Q: What is the target?

A: It is an accessory Sec system S-layer assembly protein from Bacillaceae, or possibly one domain of it. The binder is a 79-residue minibinder.

Q: These are the starting sequences.

Target: MFKFLSKNTEENMKKTGLDNTIDPGAILNGEEKEVQNSNRDVHTKIFYHPSWNISSEQRYVLNFLNNDLPPLKPYQLSLSGIELTKIPNAIIVSAFIRNSLPKAIKLQELPLSLLDENQEIIAQHVFDGNQLGEIPAESSMPWNFTFPKETIKKDAFSTENWTLAFNLAYTKHYLDLDESWEKALPQEEIERLQKIVEQLPKLKENELNLTGLQANIADNGDLHITVLIRNGSDKNMNLEKIPLRVVDATGDVIAEGGFSLNNFTVKANTTKPWTFIFPDSLIKKENIDLSRWSVSVIQ

Binder: MKKSYYVLPMVRIDPDTGSLTINLNGAMKEIDDDDDGRELFTPEEYEEIRRQALEEGYDDVSKPYRLEIDDDGNKKIIF

Where do they meet?

A: The site spans the target's strand segments around L208, L239 and S296, with neighbouring loops. The binder's strand 3 pairs backbone to backbone with target L208 and L210, and its strand 7 pairs with the stretch from N236 to E240. All structures and binding effects here are inferred by computation, not observed.

Q: Does the binder mutation K76H favour or disfavour binding?

A: It is predicted to do neither. In strand 7, K76 rests against target N238 and forms a salt bridge with E240. Histidine, shorter and mostly uncharged, keeps the N238 contact but loses the bridge, which suggests that this charge pair adds little. The starting design remains the baseline, the best so far.

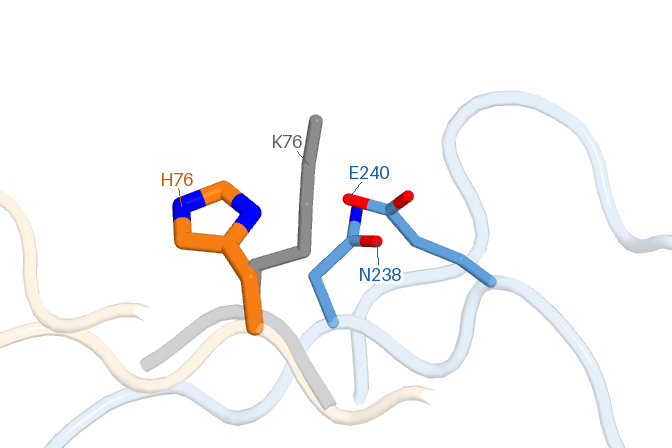
K76H beside target N238 and E240, with the old side chain gray, the new one orange and the target's residues blue. Here and below, any dashes link polar atoms that lie close in one sampled model; some don't hold up in repeat predictions, and the text doesn't count them.

Q: How does the K75V variant bind compared with the baseline?

A: Far more weakly, by prediction. Binder K75, also in strand 7, hydrogen-bonds to target N206 while its backbone pairs with N236 and N238. With valine, the binder cannot be placed reliably. Valine suits strands, but it is short and nonpolar, so the likely problem is losing lysine's reach and charged tip.

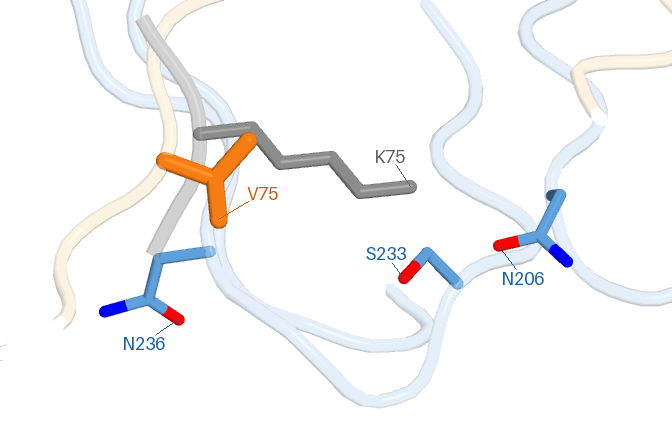
K75V laid onto the earlier design's pose, with target N206, S233 and N236.

Q: True or false: R12E, G18D, N23H and I78S together would cost some binding.

A: True; binding is predicted to drop. In the binder's strand 2, R12 forms a salt bridge with target E207, whereas E12 puts one negative charge near another. In strand 3, D18 gains backbone pairing with target G212, and H23 adds a hydrogen bond to E207. S78, in strand 7, gives up most of isoleucine's contact with target E240 and K241. Binder Y58 also loses its bond to E207. Charge repulsion is a plausible cause, though no mutation is isolated.

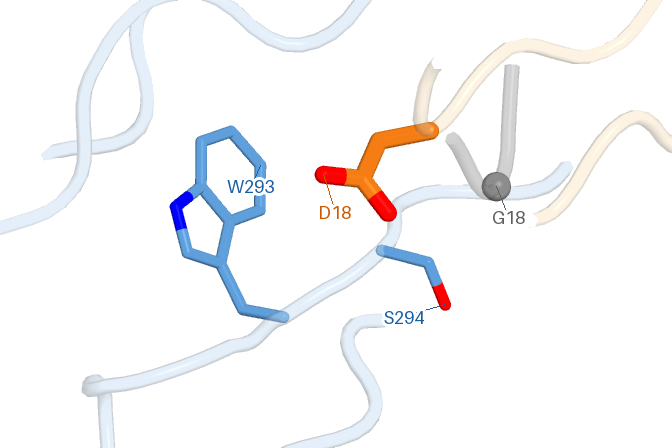
G18D with target W293 and S294.

Q: Tell me plainly whether I22K, K75S, K76T and I78H together help or harm.

A: They harm predicted binding greatly, and no dependable placement emerges. Binder I22 pairs with target L208 in strand 3, and the other mutations rework strand 7 where it meets N206, N238, E240 and K241. Both pairing strands thus change at once. Losing K75 might suffice, given the valine result, but this variant cannot show that.

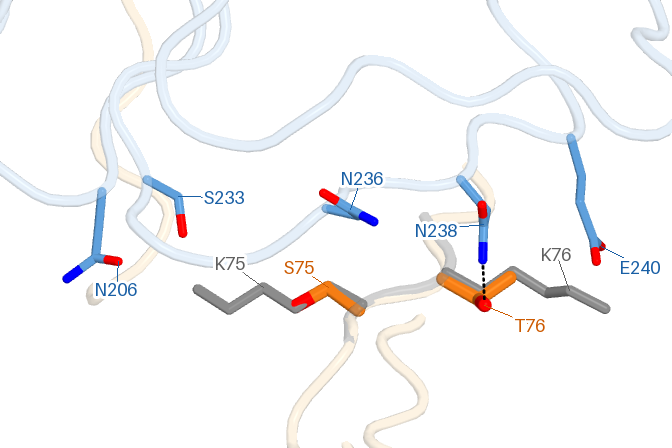
K75S and K76T with target N206, S233, N236, N238 and E240.

Q: Is E56R favourable or unfavourable?

A: Neither, in the predictions. Binder position 56, in helix 1, only grazes target K204 as either glutamate or arginine. Reversing a charge near a lysine could matter, but this contact seems too marginal. The baseline stays.

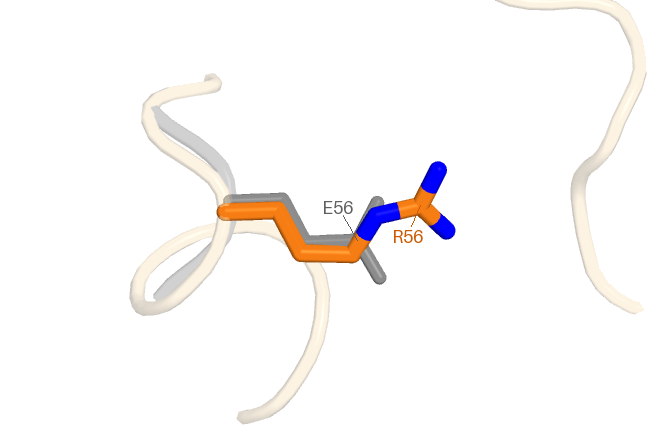
E56R, with no target residue close enough to be drawn.

Q: Describe how the K75Q variant binds relative to the baseline.

A: It is expected to bind much more weakly, and its position on the target becomes uncertain. Glutamine can donate hydrogen bonds, so in principle it could replace lysine's link to target N206. It is shorter and neutral, however, and polarity alone appears insufficient here.

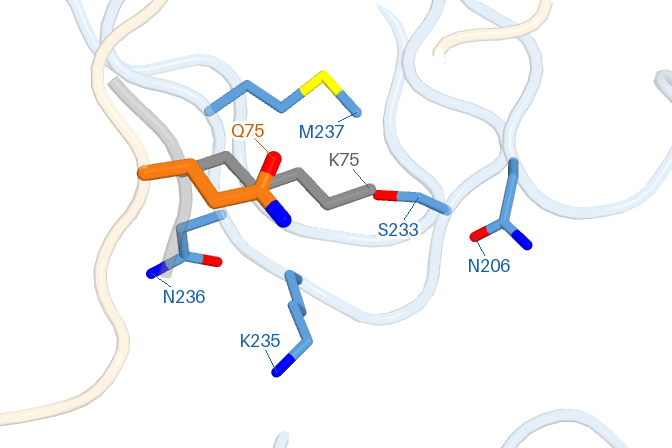
K75Q with target N206, S233, K235, N236 and M237.

Q: True or false: F79E would cost some binding.

A: False; predicted binding is about the same. The binder's last residue, F79, lies against target L208, I242 and V297 and makes backbone bonds with K241. Glutamate, poorly suited to that oily patch, holds no lasting contact. Binder L24, I77 and I78 also lose some packing, while N25 gains a hydrogen bond to target N206 and K75 settles against M237. Those gains may compensate, or the chain end may simply contribute little. The mutation is not kept.

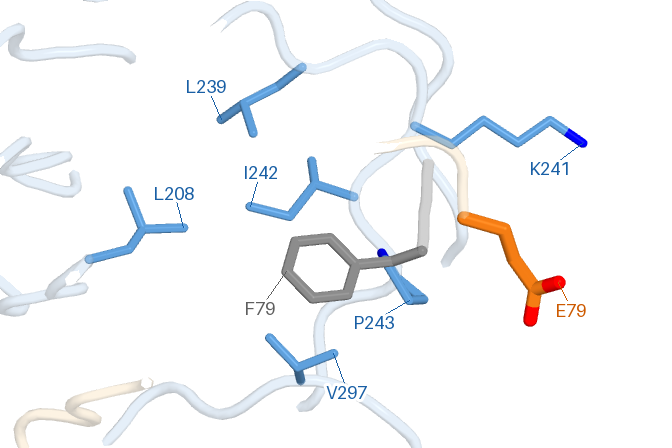
F79E with target L208, L239, K241, I242, P243 and V297.

Q: Do L20I, I22V, I77Q and F79W together help or harm?

A: They harm, according to the predictions, and leave the binding geometry unresolved. Binder L20 normally contacts target L210, S296 and V297, I22 pairs with L208, and I77 lies against M237 and L239. The mutations reshape or shrink the strand 3 side chains, make position 77 polar and enlarge the terminal ring. A poorer hydrophobic fit is plausible, but the blame cannot be divided.

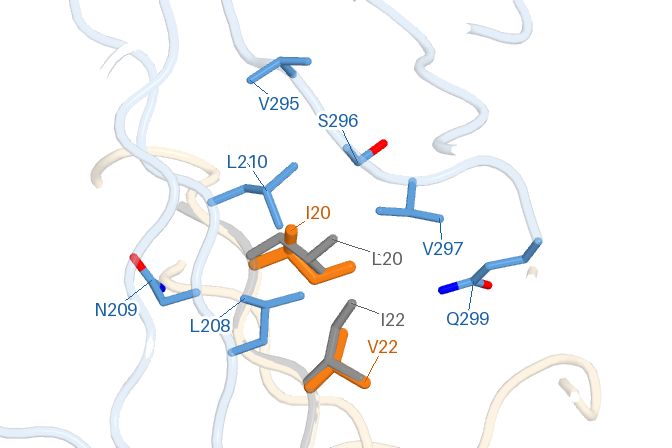
L20I and I22V with target L208, N209, L210, V295, S296, V297 and Q299.

Q: Comment on whether K75H favours or disfavours binding.

A: It disfavours predicted binding, though less severely than valine or glutamine. Again the binder has no well-defined placement. Histidine can hydrogen-bond, but its compact, mostly neutral ring probably cannot reach target N206 as lysine's flexible chain does.

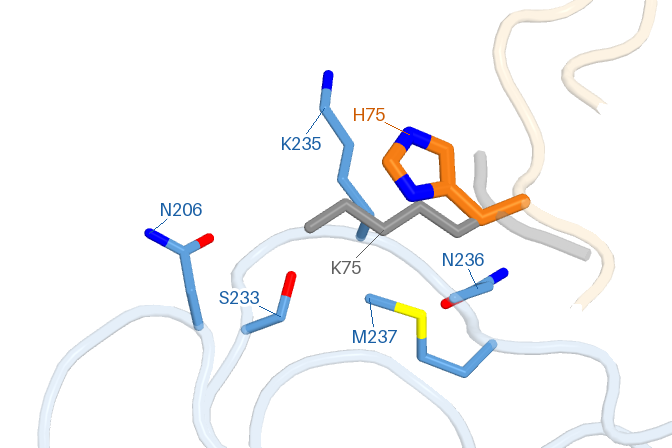
K75H with target N206, S233, K235, N236 and M237.

Q: How does a variant with N25Y, S62K, G73M and I78L compare with the baseline?

A: Its computed binding is weaker. In the binder's loops, N25 touches target N206 and S62 hydrogen-bonds to Q299. In strand 7, G73 skims K235 and I78 meets E240 and K241. Apart from I78L, each mutation adds bulk, which could crowd the interface or strain the fold. The modelled complex is too uncertain to tell.

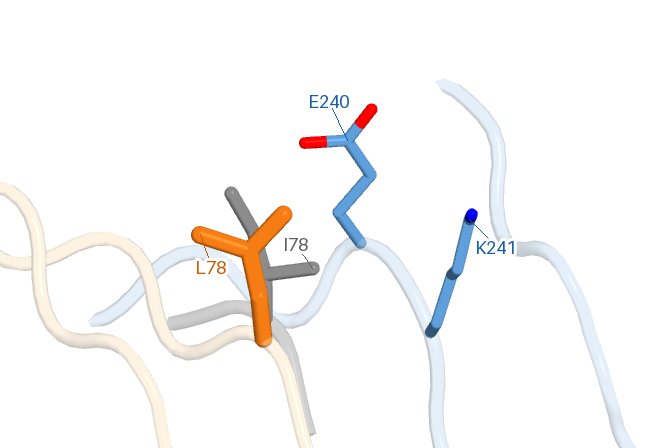
I78L with target E240 and K241.

Q: True or false: I49V would cost some binding.

A: False; it is predicted to gain binding. Binder position 49 is in helix 1, and neither isoleucine nor the smaller valine stays in touch with the target. The contacts do not explain the gain, although packing within the binder might. I49V is carried into the new baseline.

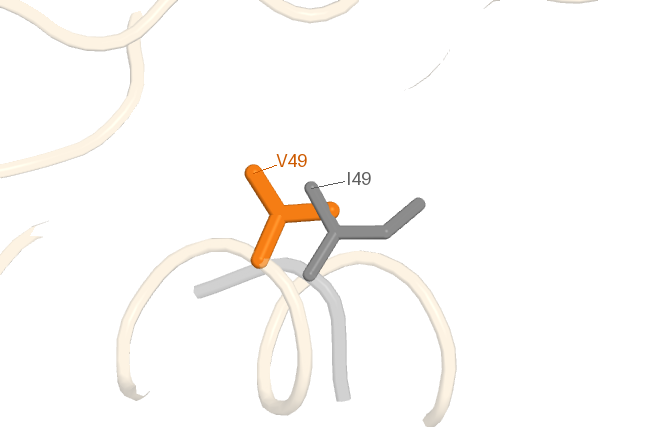
I49V, with no target residue close enough to be drawn.

Q: Plainly, does D72E help or harm?

A: Neither, really, as modelled. This binder loop residue hydrogen-bonds to target K235 through the backbone, and glutamate does the same. Lengthening the side chain while preserving its charge would be expected to leave such a bond alone. D72 stays.

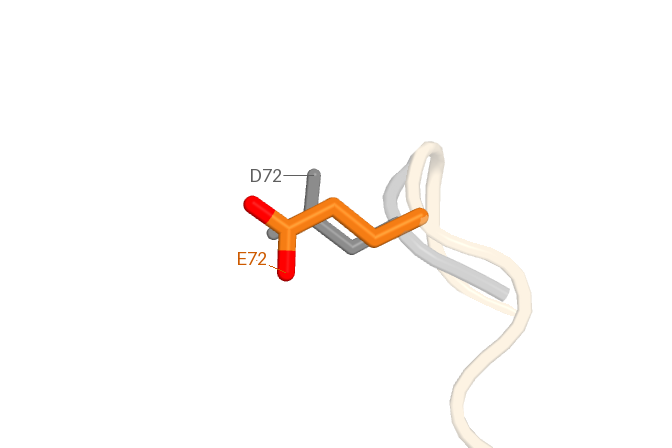
D72E, with no target residue close enough to be drawn.

Q: Does D16E favour or disfavour binding?

A: It favours binding in the predictions. In the current baseline, this binder loop residue only brushes target R292, and so does the longer glutamate, so no new salt bridge accounts for it. Elsewhere, binder N23 gains contact with target E207 and F79 with L239, while L24 and I78 lose some packing. These mixed shifts offer no clear explanation. D16E joins I49V in the baseline.

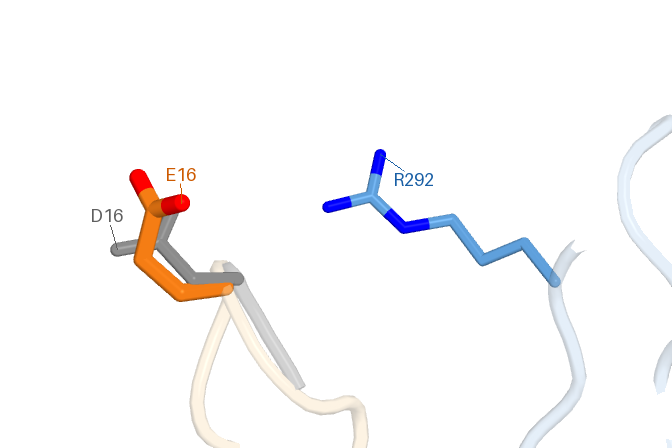
D16E with target R292.

Q: How does the K75M variant bind compared with that baseline?

A: Far more weakly, the predictions say. Methionine preserves the backbone pairing with target N236 and N238, and lies against M237 as lysine does in this baseline. What disappears is the hydrogen bond to N206, along with the positive charge. Since methionine approximates lysine's long stalk, this points to the amino group as the important part, consistent with the valine, glutamine and histidine results.

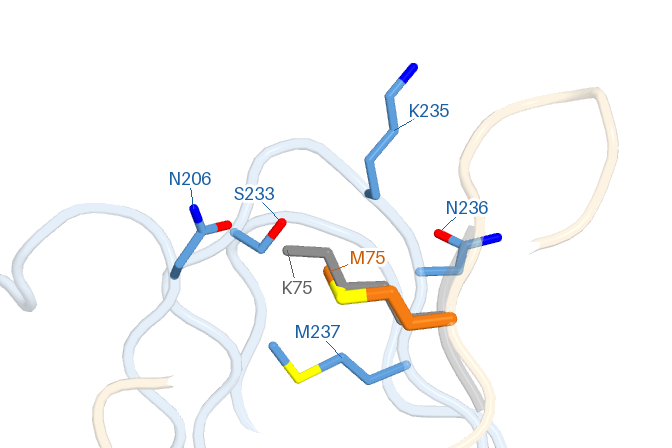
K75M with target N206, S233, K235, N236 and M237.

Q: True or false: L20N, I22R, N25D and E56D together would cost some binding.

A: True, and the predicted loss is large. Binder N20 and R22 keep strand 3's backbone bonds, but N20 loses the packing against target L210, and R22 leaves the side chain of L208 for Q299. D25 gains a hydrogen bond to target N206 and D56 a backbone bond to K204, while binder R12 gains a salt bridge with E207 but nears the like-charged K204. The added polar links seem unable to replace hydrophobic contact, though the mutations are not separated.

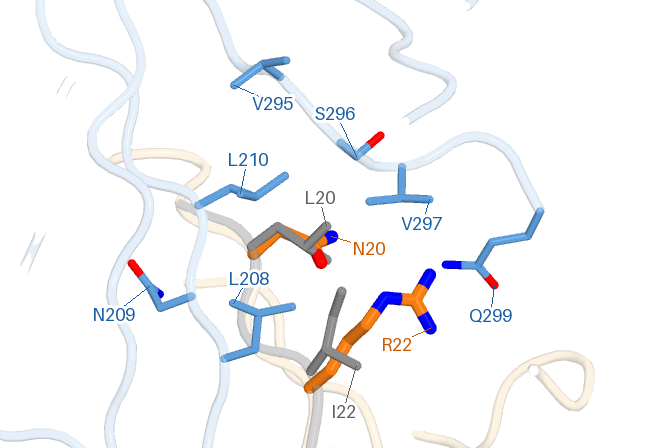
L20N and I22R with target L208, N209, L210, V295, S296, V297 and Q299.

Q: Tell me whether G37E helps or harms.

A: It harms predicted binding. This binder loop position has no persistent target contact before or after. Elsewhere, binder R12 regains its salt bridge with target E207 and L24 its packing against L208 and M237, while F79 leaves L239. That does not explain a loss. Perhaps the loop prefers glycine's flexibility. The baseline is unchanged.

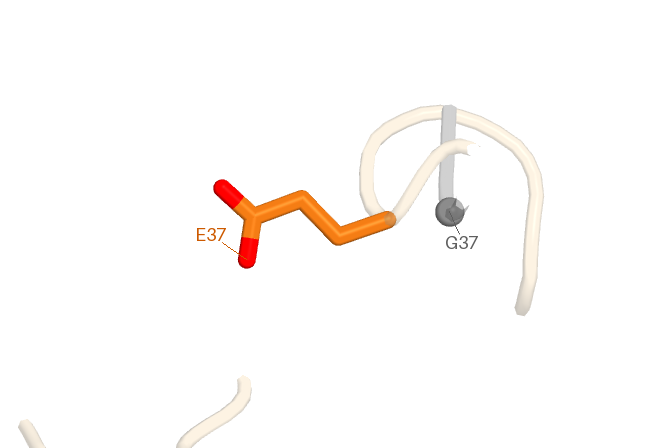
G37E, with no target residue close enough to be drawn.

Q: Do V11L, L20F, D35T and G37E together favour or disfavour binding?

A: They are predicted to favour it. In strand 2, the longer L11 reaches target Q299, which valine does not. F20 keeps the backbone bonds and the contacts with L210 and S296, and its ring extends to V297, which leucine misses in the baseline. Loop residues T35 and E37 make no steady contact. Binder Y65 gains a hydrogen bond to Q299, R12 bridges to E207, and F79 trades L239 for L208. Fuller packing may be responsible, but no single mutation can take credit, and G37E alone is unfavourable. The whole set is carried forward.

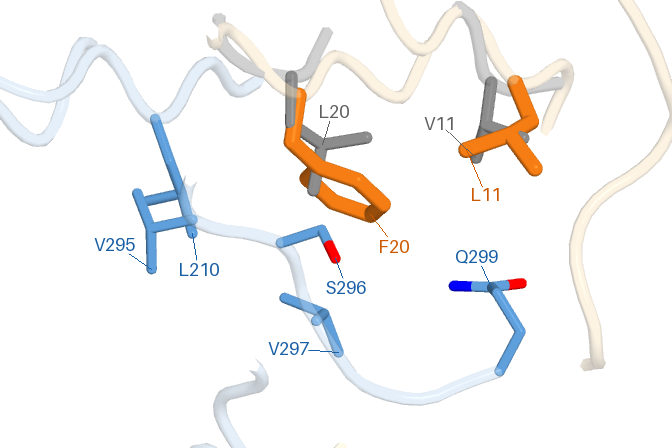
L20F and V11L with target L210, V295, S296, V297 and Q299.

Q: Which design is best overall?

A: That last variant, carrying V11L, D16E, L20F, D35T, G37E and I49V. Its predicted binding is far better than the starting design's, and its interface is modelled with confidence.

Final binder: MKKSYYVLPMLRIDPETGSFTINLNGAMKEIDDDTDERELFTPEEYEEVRRQALEEGYDDVSKPYRLEIDDDGNKKIIF

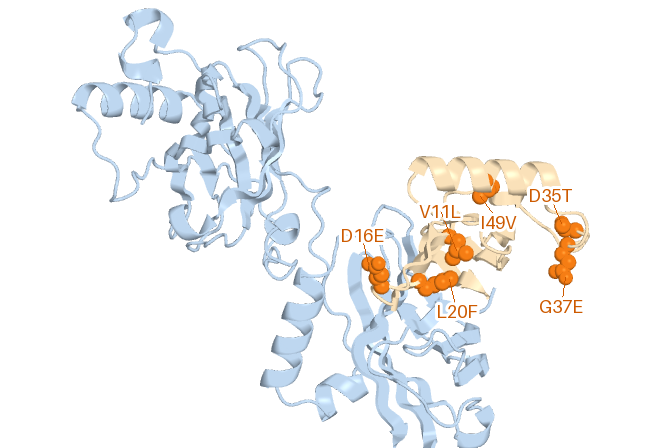
The whole final complex, with the target pale blue, the binder pale orange and side chains that differ from the start as orange spheres.

Q: What does this target want from a binder?

A: The predictions favour backbone pairing on both sides of the site: binder residues 20 to 24 along target N206 to L210, and 75 to 77 along N236 to N238. The clearest side-chain preference is lysine at binder position 75, whose amino group reaches target N206 and, in the final design, S233. Every replacement tried there fares worse.

On less direct evidence from combined mutations, they favour hydrophobic side chains at binder positions 20, 22 and 77: phenylalanine against target L210 and V297, and isoleucines against L208 and M237. Around these, binder R12 and Y58 complement target E207, while L11, S62, K63 and Y65 meet Q299. Binder positions 56, 72, 76 and 79 tolerate the single substitutions tried, and V49 and E16 are favoured for reasons the contacts leave open.

The predictions argue against removing K75's charged tip and, more tentatively, against placing an acid beside target E207 or trading strand 3's hydrophobic side chains for polar ones, even when new hydrogen bonds appear.